The target is a DUF4097 domain-containing protein from Lachnospiraceae.

Target sequence: MIQVNISLSTGDINFFASVSKLAKIKAITGNIRVENTSAGALDLSVTTGKVTVSGATCRDDITVDVVTGSAYLTDSSCRSVISSGITGSISLNNVIQEVRMDRKNE

Starting nanobody, numbered sequentially along its chain: QVKLEESGGGLVQAGGSLRLSCAASGRTSSIRIMGWFRQTPGKERELVAAIAWSLGSAHYADSVKGRFTISRDNAKSTVYLQMNSLKPEDTAVYYCAAAGNNYNEKYWGPGTQVTVSS

Predicted starting complex, target first:
């Protein structure tokens, strides 16, 4: 798959795939579970609920937005984790991020 | 850095309406989520309504569903809370909240009082 765009109002989304570019997954109320997935980037959003990412390999960013609830990322690699939320928490366990170092010049 | 400013609070009779506004200023391009919370003395802040930029839809607390509507102006970093059929139980300080690109990047407004008289 080149790109994936999944949206659901209420319910759980379980995702396992290889995506060459972006996988965007959204839910309003419910849980998103991403397991054993390779992608260019992951963009995961839930208003109320939980985001779980396990065994993801991304060349670029993993973005996780959870307005109320929590996000759990384990055993994954990416450029960086970009996370946003008003309440709840985010937990990272064994997540490798390739963060660019500051440079004085180009 | 993001600064939030609420407006539109005040005193209103039960059954009436108010419209709250929250304008975000500063480095607003990092904002991914905005919402409204409320608090009465001695209780914790509770979620009223929220919208995430990526979702394009809103979430509401059960106690306000059907009466309150959150909306946003994409051209401005502004969210609104239209509050209809107000009840004395809706009396609280209403806070605008925003979350940025980092989970530690959370912003709160100073709050605006809403008082609903019976």
């Amino acid at each position: 798959m080149i790109q994936v765009n999944i949206s659901l109002s209420t319910g759980d989304i379980n995702f396992f795939a290889s995506v060459s570019k972006l996988a965007k997954i959204k839910a309003i109320t419910g849980n998103i579970r991403v397991e054993n997935t390779s992608a260019g980037a992951l963009d995961l959003s839930v208003t109320t609920g939980k985001v779980t990412v396990s065994g993801a390999t991304c060349r670029d960013d993993i973005t996780v937005d959870v307005v109320t609830g929590s996000a759990y990322l384990t055993d994954s690699s990416c450029r960086s984790v970009i996370s946003s939320g008003i309440t709840g928490s985010i937990s990272l366990n064994n997540v490798i991020q390739e963060v660019r170092m500051d440079r004085k010049n180009e | 850095q993001v600064k939030l400013e609420e407006s539109g609070g005040g005193l209103v009779q039960a059954g009436g309406s108010l419209r709250l506004s929250c304008a975000a200023s500063g480095r607003t391009s990092s904002i991914r989520i905005m919402g409204w919370f409320r608090q009465t003395p001695g209780k914790e802040r509770e979620l009223v309504a929220a919208i995430a930029w990526s979702l394009g839809s809103a979430h509401y607390a059960d106690s306000v569903k059907g009466r309150f509507t959150i909306s946003r102006d994409n051209a401005k970093s502004t969210v609104y809370l239209q509050m209809n059929s107000l009840k004395p139980e809706d009396t609280a300080v209403y806070y605008c909240a925003a979350a940025g690109n980092n989970y530690n990047e959370k912003y709160w407004g100073p709050g605006t009082q809403v008082t609903v008289s019976s």

All structures and effects on binding described here come from computation, not experiment.

What does changing Y to I at binder position 103 do? In the starting design, the first template, this CDR3 tyrosine pairs backbones with target S83, lies against S83 to G85 and G88 to I90, and hydrogen-bonds to the backbone of G88 and S89. Predicted binding is about the same, so Y103 stays. Isoleucine keeps the pairing and touches target S84, S89 and I90, which may be enough.

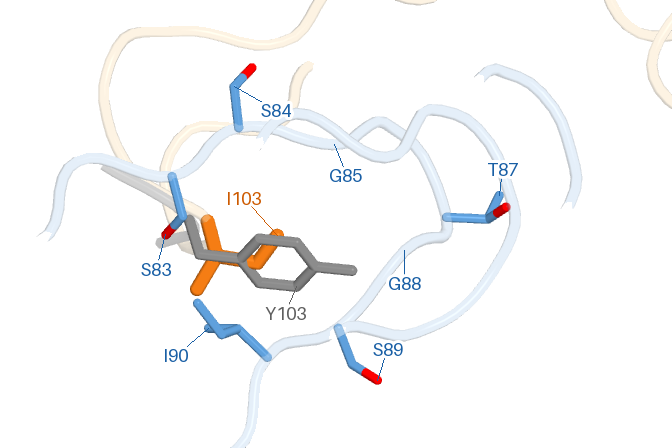
Y to I at position 103, with the old side chain gray, the new one orange, and target residues including S83, S89 and I90 blue. These views use one predicted model apiece and draw its polar contacts as dashes; some don't hold up in repeat predictions, and the text doesn't count them.

What about L to V at position 55 together with Y to D at position 103? L55, in CDR2, rests on target K26 and S45, while Y103 covers the patch around target S84 and I90. This variant is predicted to bind worse and cannot be placed reliably on the target. A charge near target I90 may be unwelcome, but either change could be responsible.

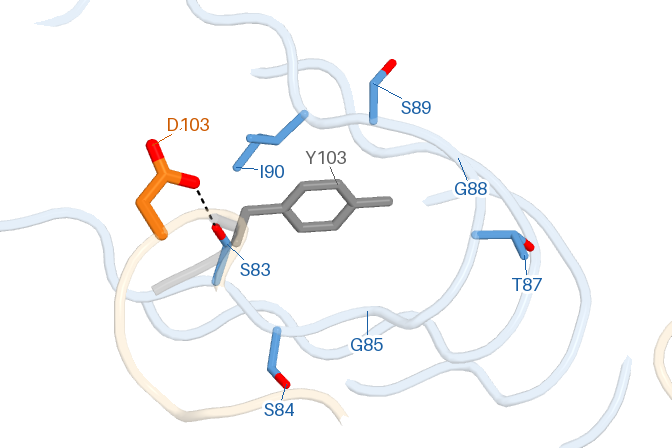
Y to D at position 103, with target S83 to G85 and T87 to I90.

Does S to T at position 54 make a difference? This CDR2 serine hydrogen-bonds to target D65. The variant is predicted to bind about as well as the template and is not kept. Threonine finds no stable partner, which suggests that the bond is dispensable.

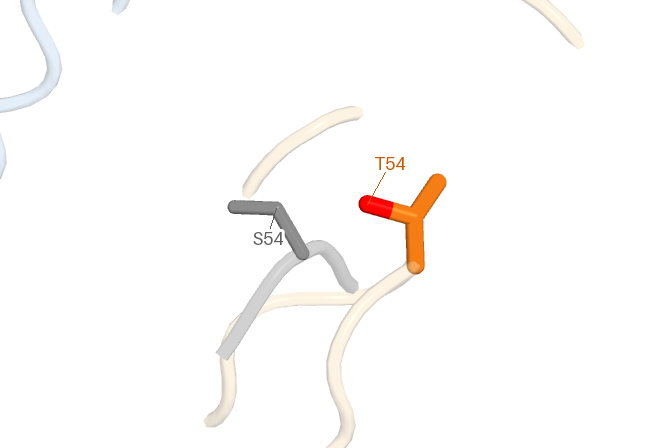
S to T at position 54, with the old binder overlaid on the new pose and no target residue near enough to draw.

What follows from S to G at position 57 plus A to R at position 97? S57, in CDR2, grazes target I28, and A97, in CDR3, sits against target I86. The variant is predicted to bind more tightly and becomes the template. R97 keeps the contact with I86 and adds a hydrogen bond to its backbone, while G57 brushes target T47 and V67. Binder H59 shifts from target T47 to T68. The added bond or a more flexible CDR2 could explain the gain, but neither change is tested alone.

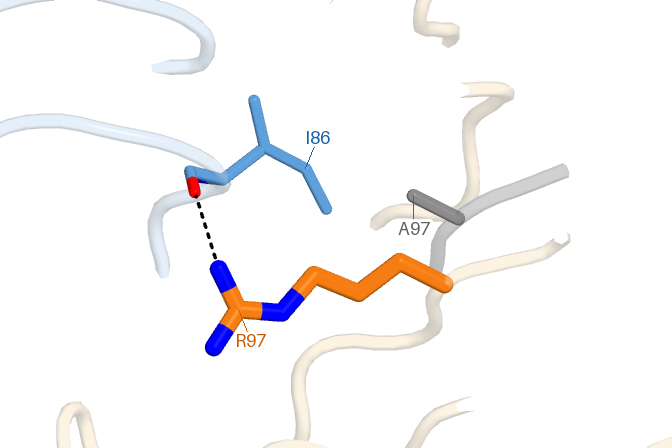
A to R at position 97, beside target I86.

How does R to H at position 32 fare? The CDR1 arginine forms a salt bridge with target D65 and also leans on I82 and S84. Weaker binding is predicted, and R32 stays. Histidine hydrogen-bonds to D65 and still touches S84, but being shorter and mostly uncharged, it probably cannot make up for the salt bridge.

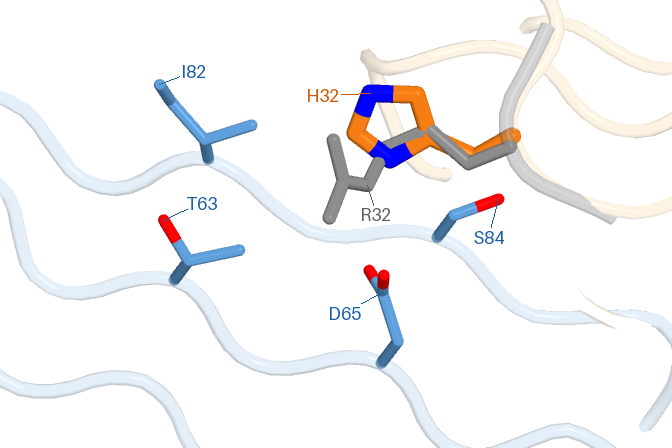
R to H at position 32, with target T63, D65, I82 and S84.

What if A to P at position 58 accompanies R to A at position 97? A58, in CDR2, only skims target T47, while R97 touches target I86 and bonds to its backbone. Predicted binding holds level, and the template is unchanged. P58 has no lasting contact, A97 still meets I86, and binder L47 and A50 pick up target V67. The arginine therefore seems not to be essential, although the second change could mask its loss.

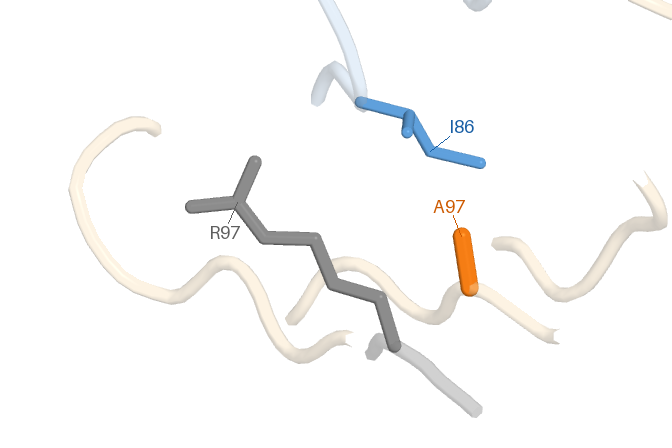
R to A at position 97, beside target I86.

What is the effect of N to Q at position 101? This CDR3 asparagine pairs its backbone with that of target S83. The variant is predicted to bind worse and is set aside. Glutamine preserves the pairing and even reaches target I82, so the contacts do not explain the decline.

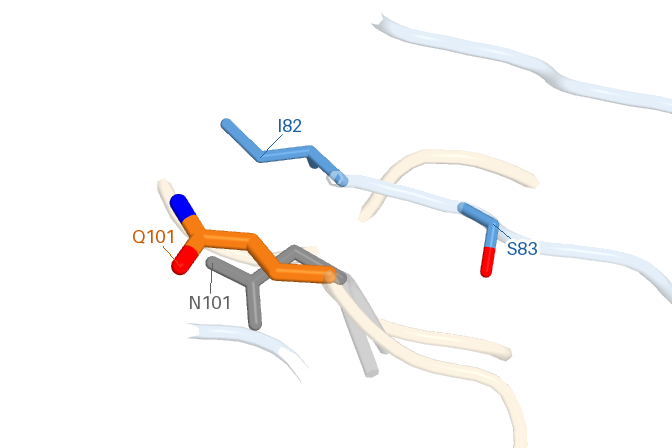
N to Q at position 101, with target I82 and S83.

How does the binder respond to G to I at position 35? This CDR1 glycine makes only glancing contact with target I86. The variant is predicted to bind far more weakly, with no dependable bound arrangement, and is dropped. Glycine's lack of a side chain may leave room for I86 that a branched residue would fill.

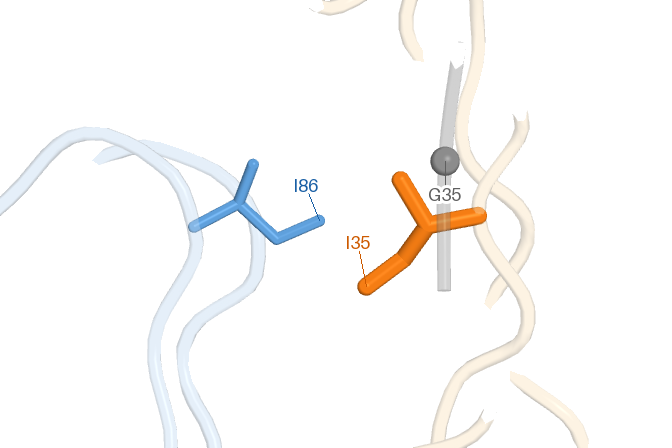
G to I at position 35, with target I86.

What comes of A to G at position 58? The alanine lies at the very edge of contact with target T47. This variant is predicted to bind better and takes over as the template. G58 itself holds no steady contact, but binder S54 gains a hydrogen bond to target S45, and binder H59 regains target T47. The benefit is probably indirect, with glycine letting its CDR2 neighbours settle against the target.

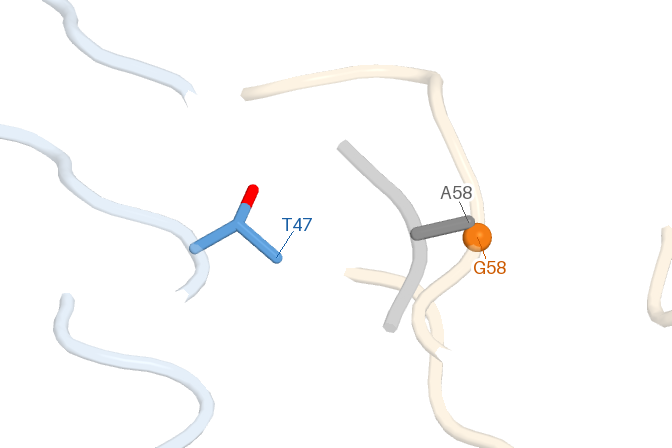
A to G at position 58, near target T47.

What does R to H at position 32 do on this template? R32 again has its salt bridge to target D65 and its contacts with I82 and S84. Here the variant is predicted to bind much worse, so arginine remains. Histidine touches D65 and S84 and hydrogen-bonds to D65, but gives up the salt bridge and I82. Both histidine variants point to a preference for a long, positive side chain.

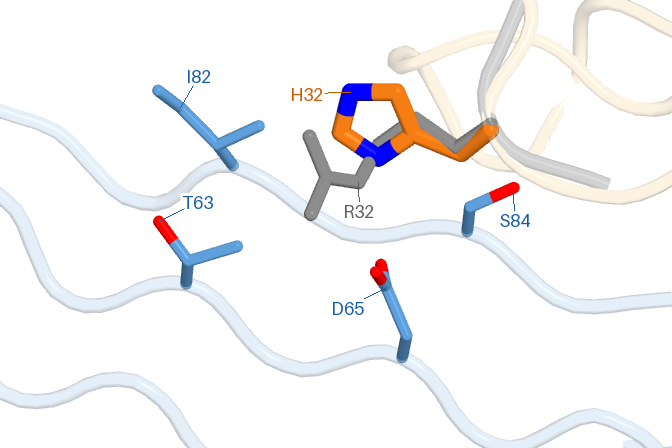
R to H at position 32, among target T63, D65, I82 and S84.

And A to P at position 99? The backbone of this CDR3 alanine hydrogen-bonds to target S84. Far weaker binding is predicted, and the change is discarded. Proline presses against target G85 and I86, but the bond to S84 disappears, as does the one from binder S54 to target D65. Proline has no backbone NH and restricts the chain's shape, either of which could upset this close approach.

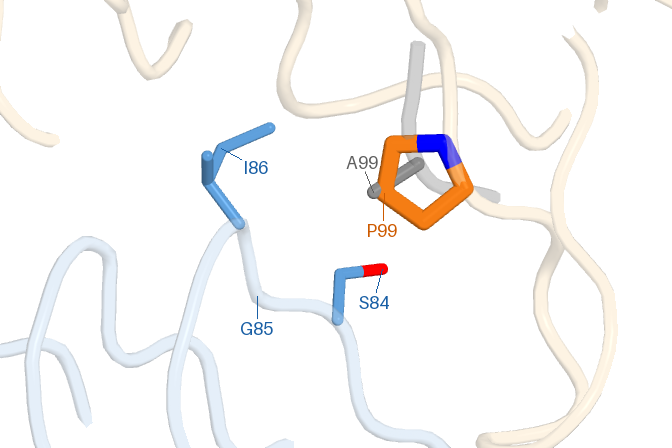
A to P at position 99, with target S84, G85 and I86.

Where does N to F at position 101 lead? The asparagine's contact is its backbone pairing with target S83. The variant is predicted to bind far worse than the template. Phenylalanine keeps that pairing and touches target I82, but neighbouring binder N102 loses its own backbone bond to S83. The bulky ring may push the loop out of line with the target strand.

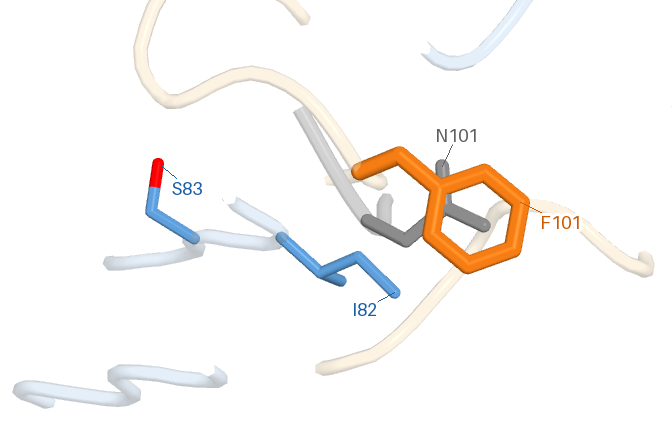
N to F at position 101, with target I82 and S83.

What happens with I to L at position 33? This CDR1 isoleucine nestles among target V67, S84, G85 and I86. The variant is predicted to bind much more weakly, so I33 stays. Leucine touches all the same residues plus target D65, so no lost contact accounts for the drop. Perhaps the site suits isoleucine's branching close to the backbone.

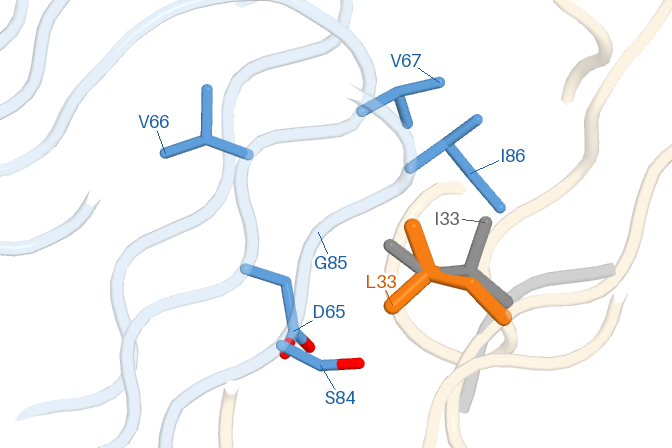
I to L at position 33, with target D65 to V67 and S84 to I86.

How about N to K at position 101? The template's asparagine still pairs backbones with target S83. With lysine, the design is predicted to bind worse and is not kept. Like phenylalanine, lysine retains the pairing and reaches target I82, while binder N102 loses its bond to S83. Amide, aromatic and charged replacements all fall short, which suggests that their greater size is the shared problem.

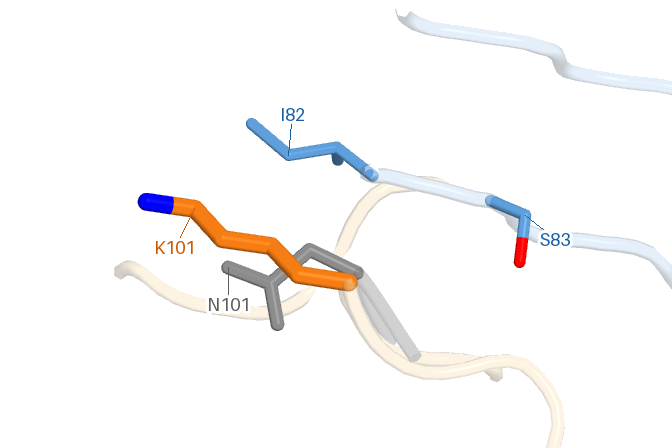
N to K at position 101, with target I82 and S83.

Does N to T at position 102 matter? This CDR3 asparagine also bonds backbone to backbone with target S83. Predicted binding is essentially unchanged, and N102 stays. Threonine keeps the bond and touches target D102, while binder Y103 loses its pairing with S83. The gain and the loss may offset each other.

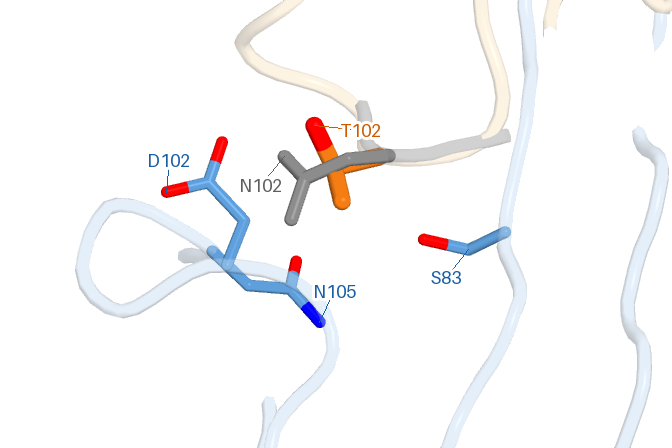
N to T at binder position 102, with target S83, D102 and N105.

What results from I to G at position 33 combined with N to Y at position 102? I33 contacts target V67 and S84 to I86, and N102 pairs with target S83. The variant is predicted to bind far worse, and no trustworthy complex emerges. Removing the isoleucine side chain plausibly leaves a hole in the interface, though the tyrosine may share the blame.

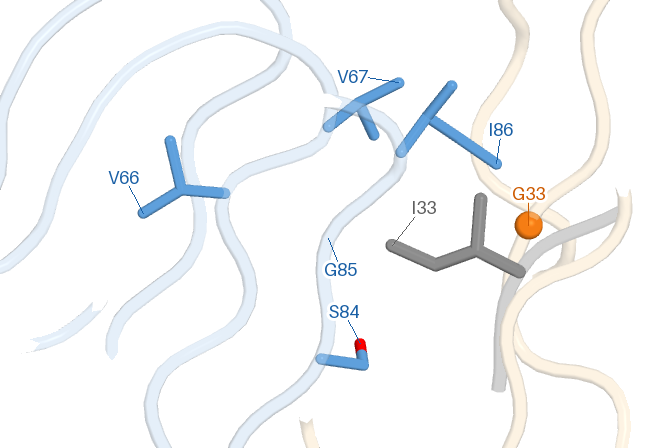
I to G at position 33, with target V66, V67 and S84 to I86.

How does L to F at position 55 turn out? The leucine now lies against target K26, S45 and T47. The variant is predicted to bind about equally well, so L55 remains. The ring covers target K26, A27, I28 and S45, and the backbone of binder G57 bonds to target T47. Binder S54, however, loses its bonds to target S45 and D65, which may cancel the gains.

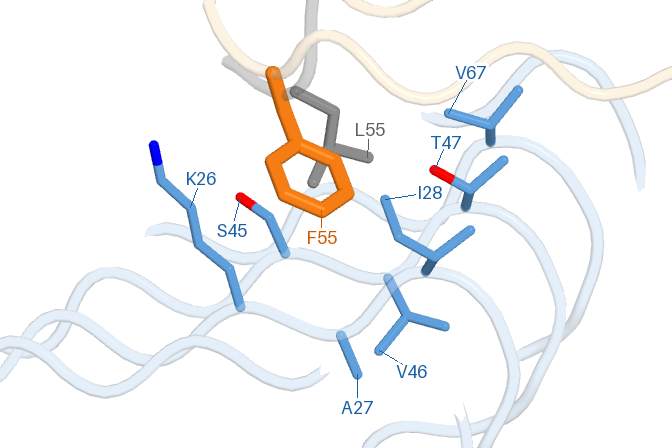
L to F at position 55, with target K26 to I28, S45 to T47 and V67.

What does G to D at position 56 bring? This CDR2 glycine has no consistent contact with the target. The variant is predicted to bind far more tightly and becomes the template. Aspartate itself only grazes target I28, but binder L55 now reaches that residue, the backbone of binder G57 bonds to target T47, and binder H59 bonds to target T68. Binder S54 lets go of target D65, and H59 leaves T47. Aspartate may act mainly by favoring a loop shape that positions its neighbours well.

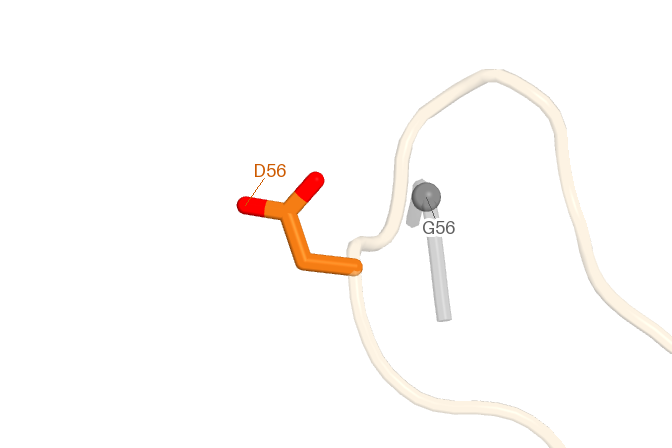
G to D at position 56, with no target residue near enough to draw.

What about A to G at position 99? The alanine's backbone hydrogen-bonds to target S84. This variant is predicted to bind more weakly, and A99 stays. Glycine loses the bond and only brushes target S84 and I86. Since proline loses it too, alanine may hold a backbone shape that neither a looser nor a stiffer residue maintains.

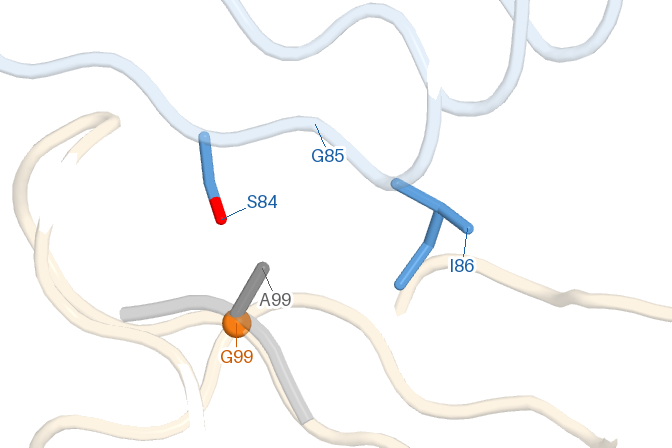
A to G at position 99, with target S84, G85 and I86.

The best design overall carries G to D at position 56, S to G at position 57, A to G at position 58 and A to R at position 97. It is predicted to bind far better than the starting nanobody, and its interface is modelled with confidence.

Final sequence: QVKLEESGGGLVQAGGSLRLSCAASGRTSSIRIMGWFRQTPGKERELVAAIAWSLDGGHYADSVKGRFTISRDNAKSTVYLQMNSLKPEDTAVYYCRAAGNNYNEKYWGPGTQVTVSS

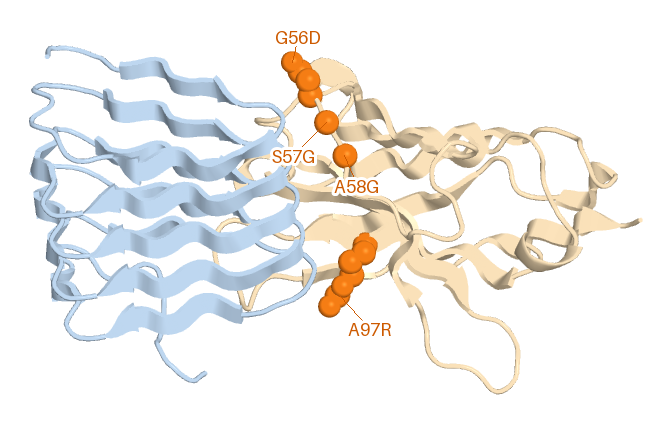
The whole final complex, with the target pale blue, the binder pale orange, and side chains that differ from the start as orange spheres.

What, then, does this target want from a binder? The predictions favor a CDR3 whose backbone, from positions 99 to 103, hydrogen-bonds along target S83 and S84. They prefer alanine at 99 and the compact asparagine at 101, accept asparagine or threonine at 102, and accept tyrosine or isoleucine at 103 to cover target I90. In CDR1 they favor the long, positive R32 opposite target D65, the branched, hydrophobic I33 against target V67 and I86, and the tiny G35 beside I86.

In CDR2, the predictions favor a large hydrophobic residue at 55, followed by D56, G57 and G58, which seem to help the loop meet target I28, T47 and T68. Binder R97 is carried along without a demonstrated benefit of its own. The changes to avoid, as modelled, are histidine at 32, leucine at 33, bulk at 35, proline or glycine at 99, and larger side chains at 101. Glycine at 33 and aspartate at 103 are also suspect, though each appears only alongside another change.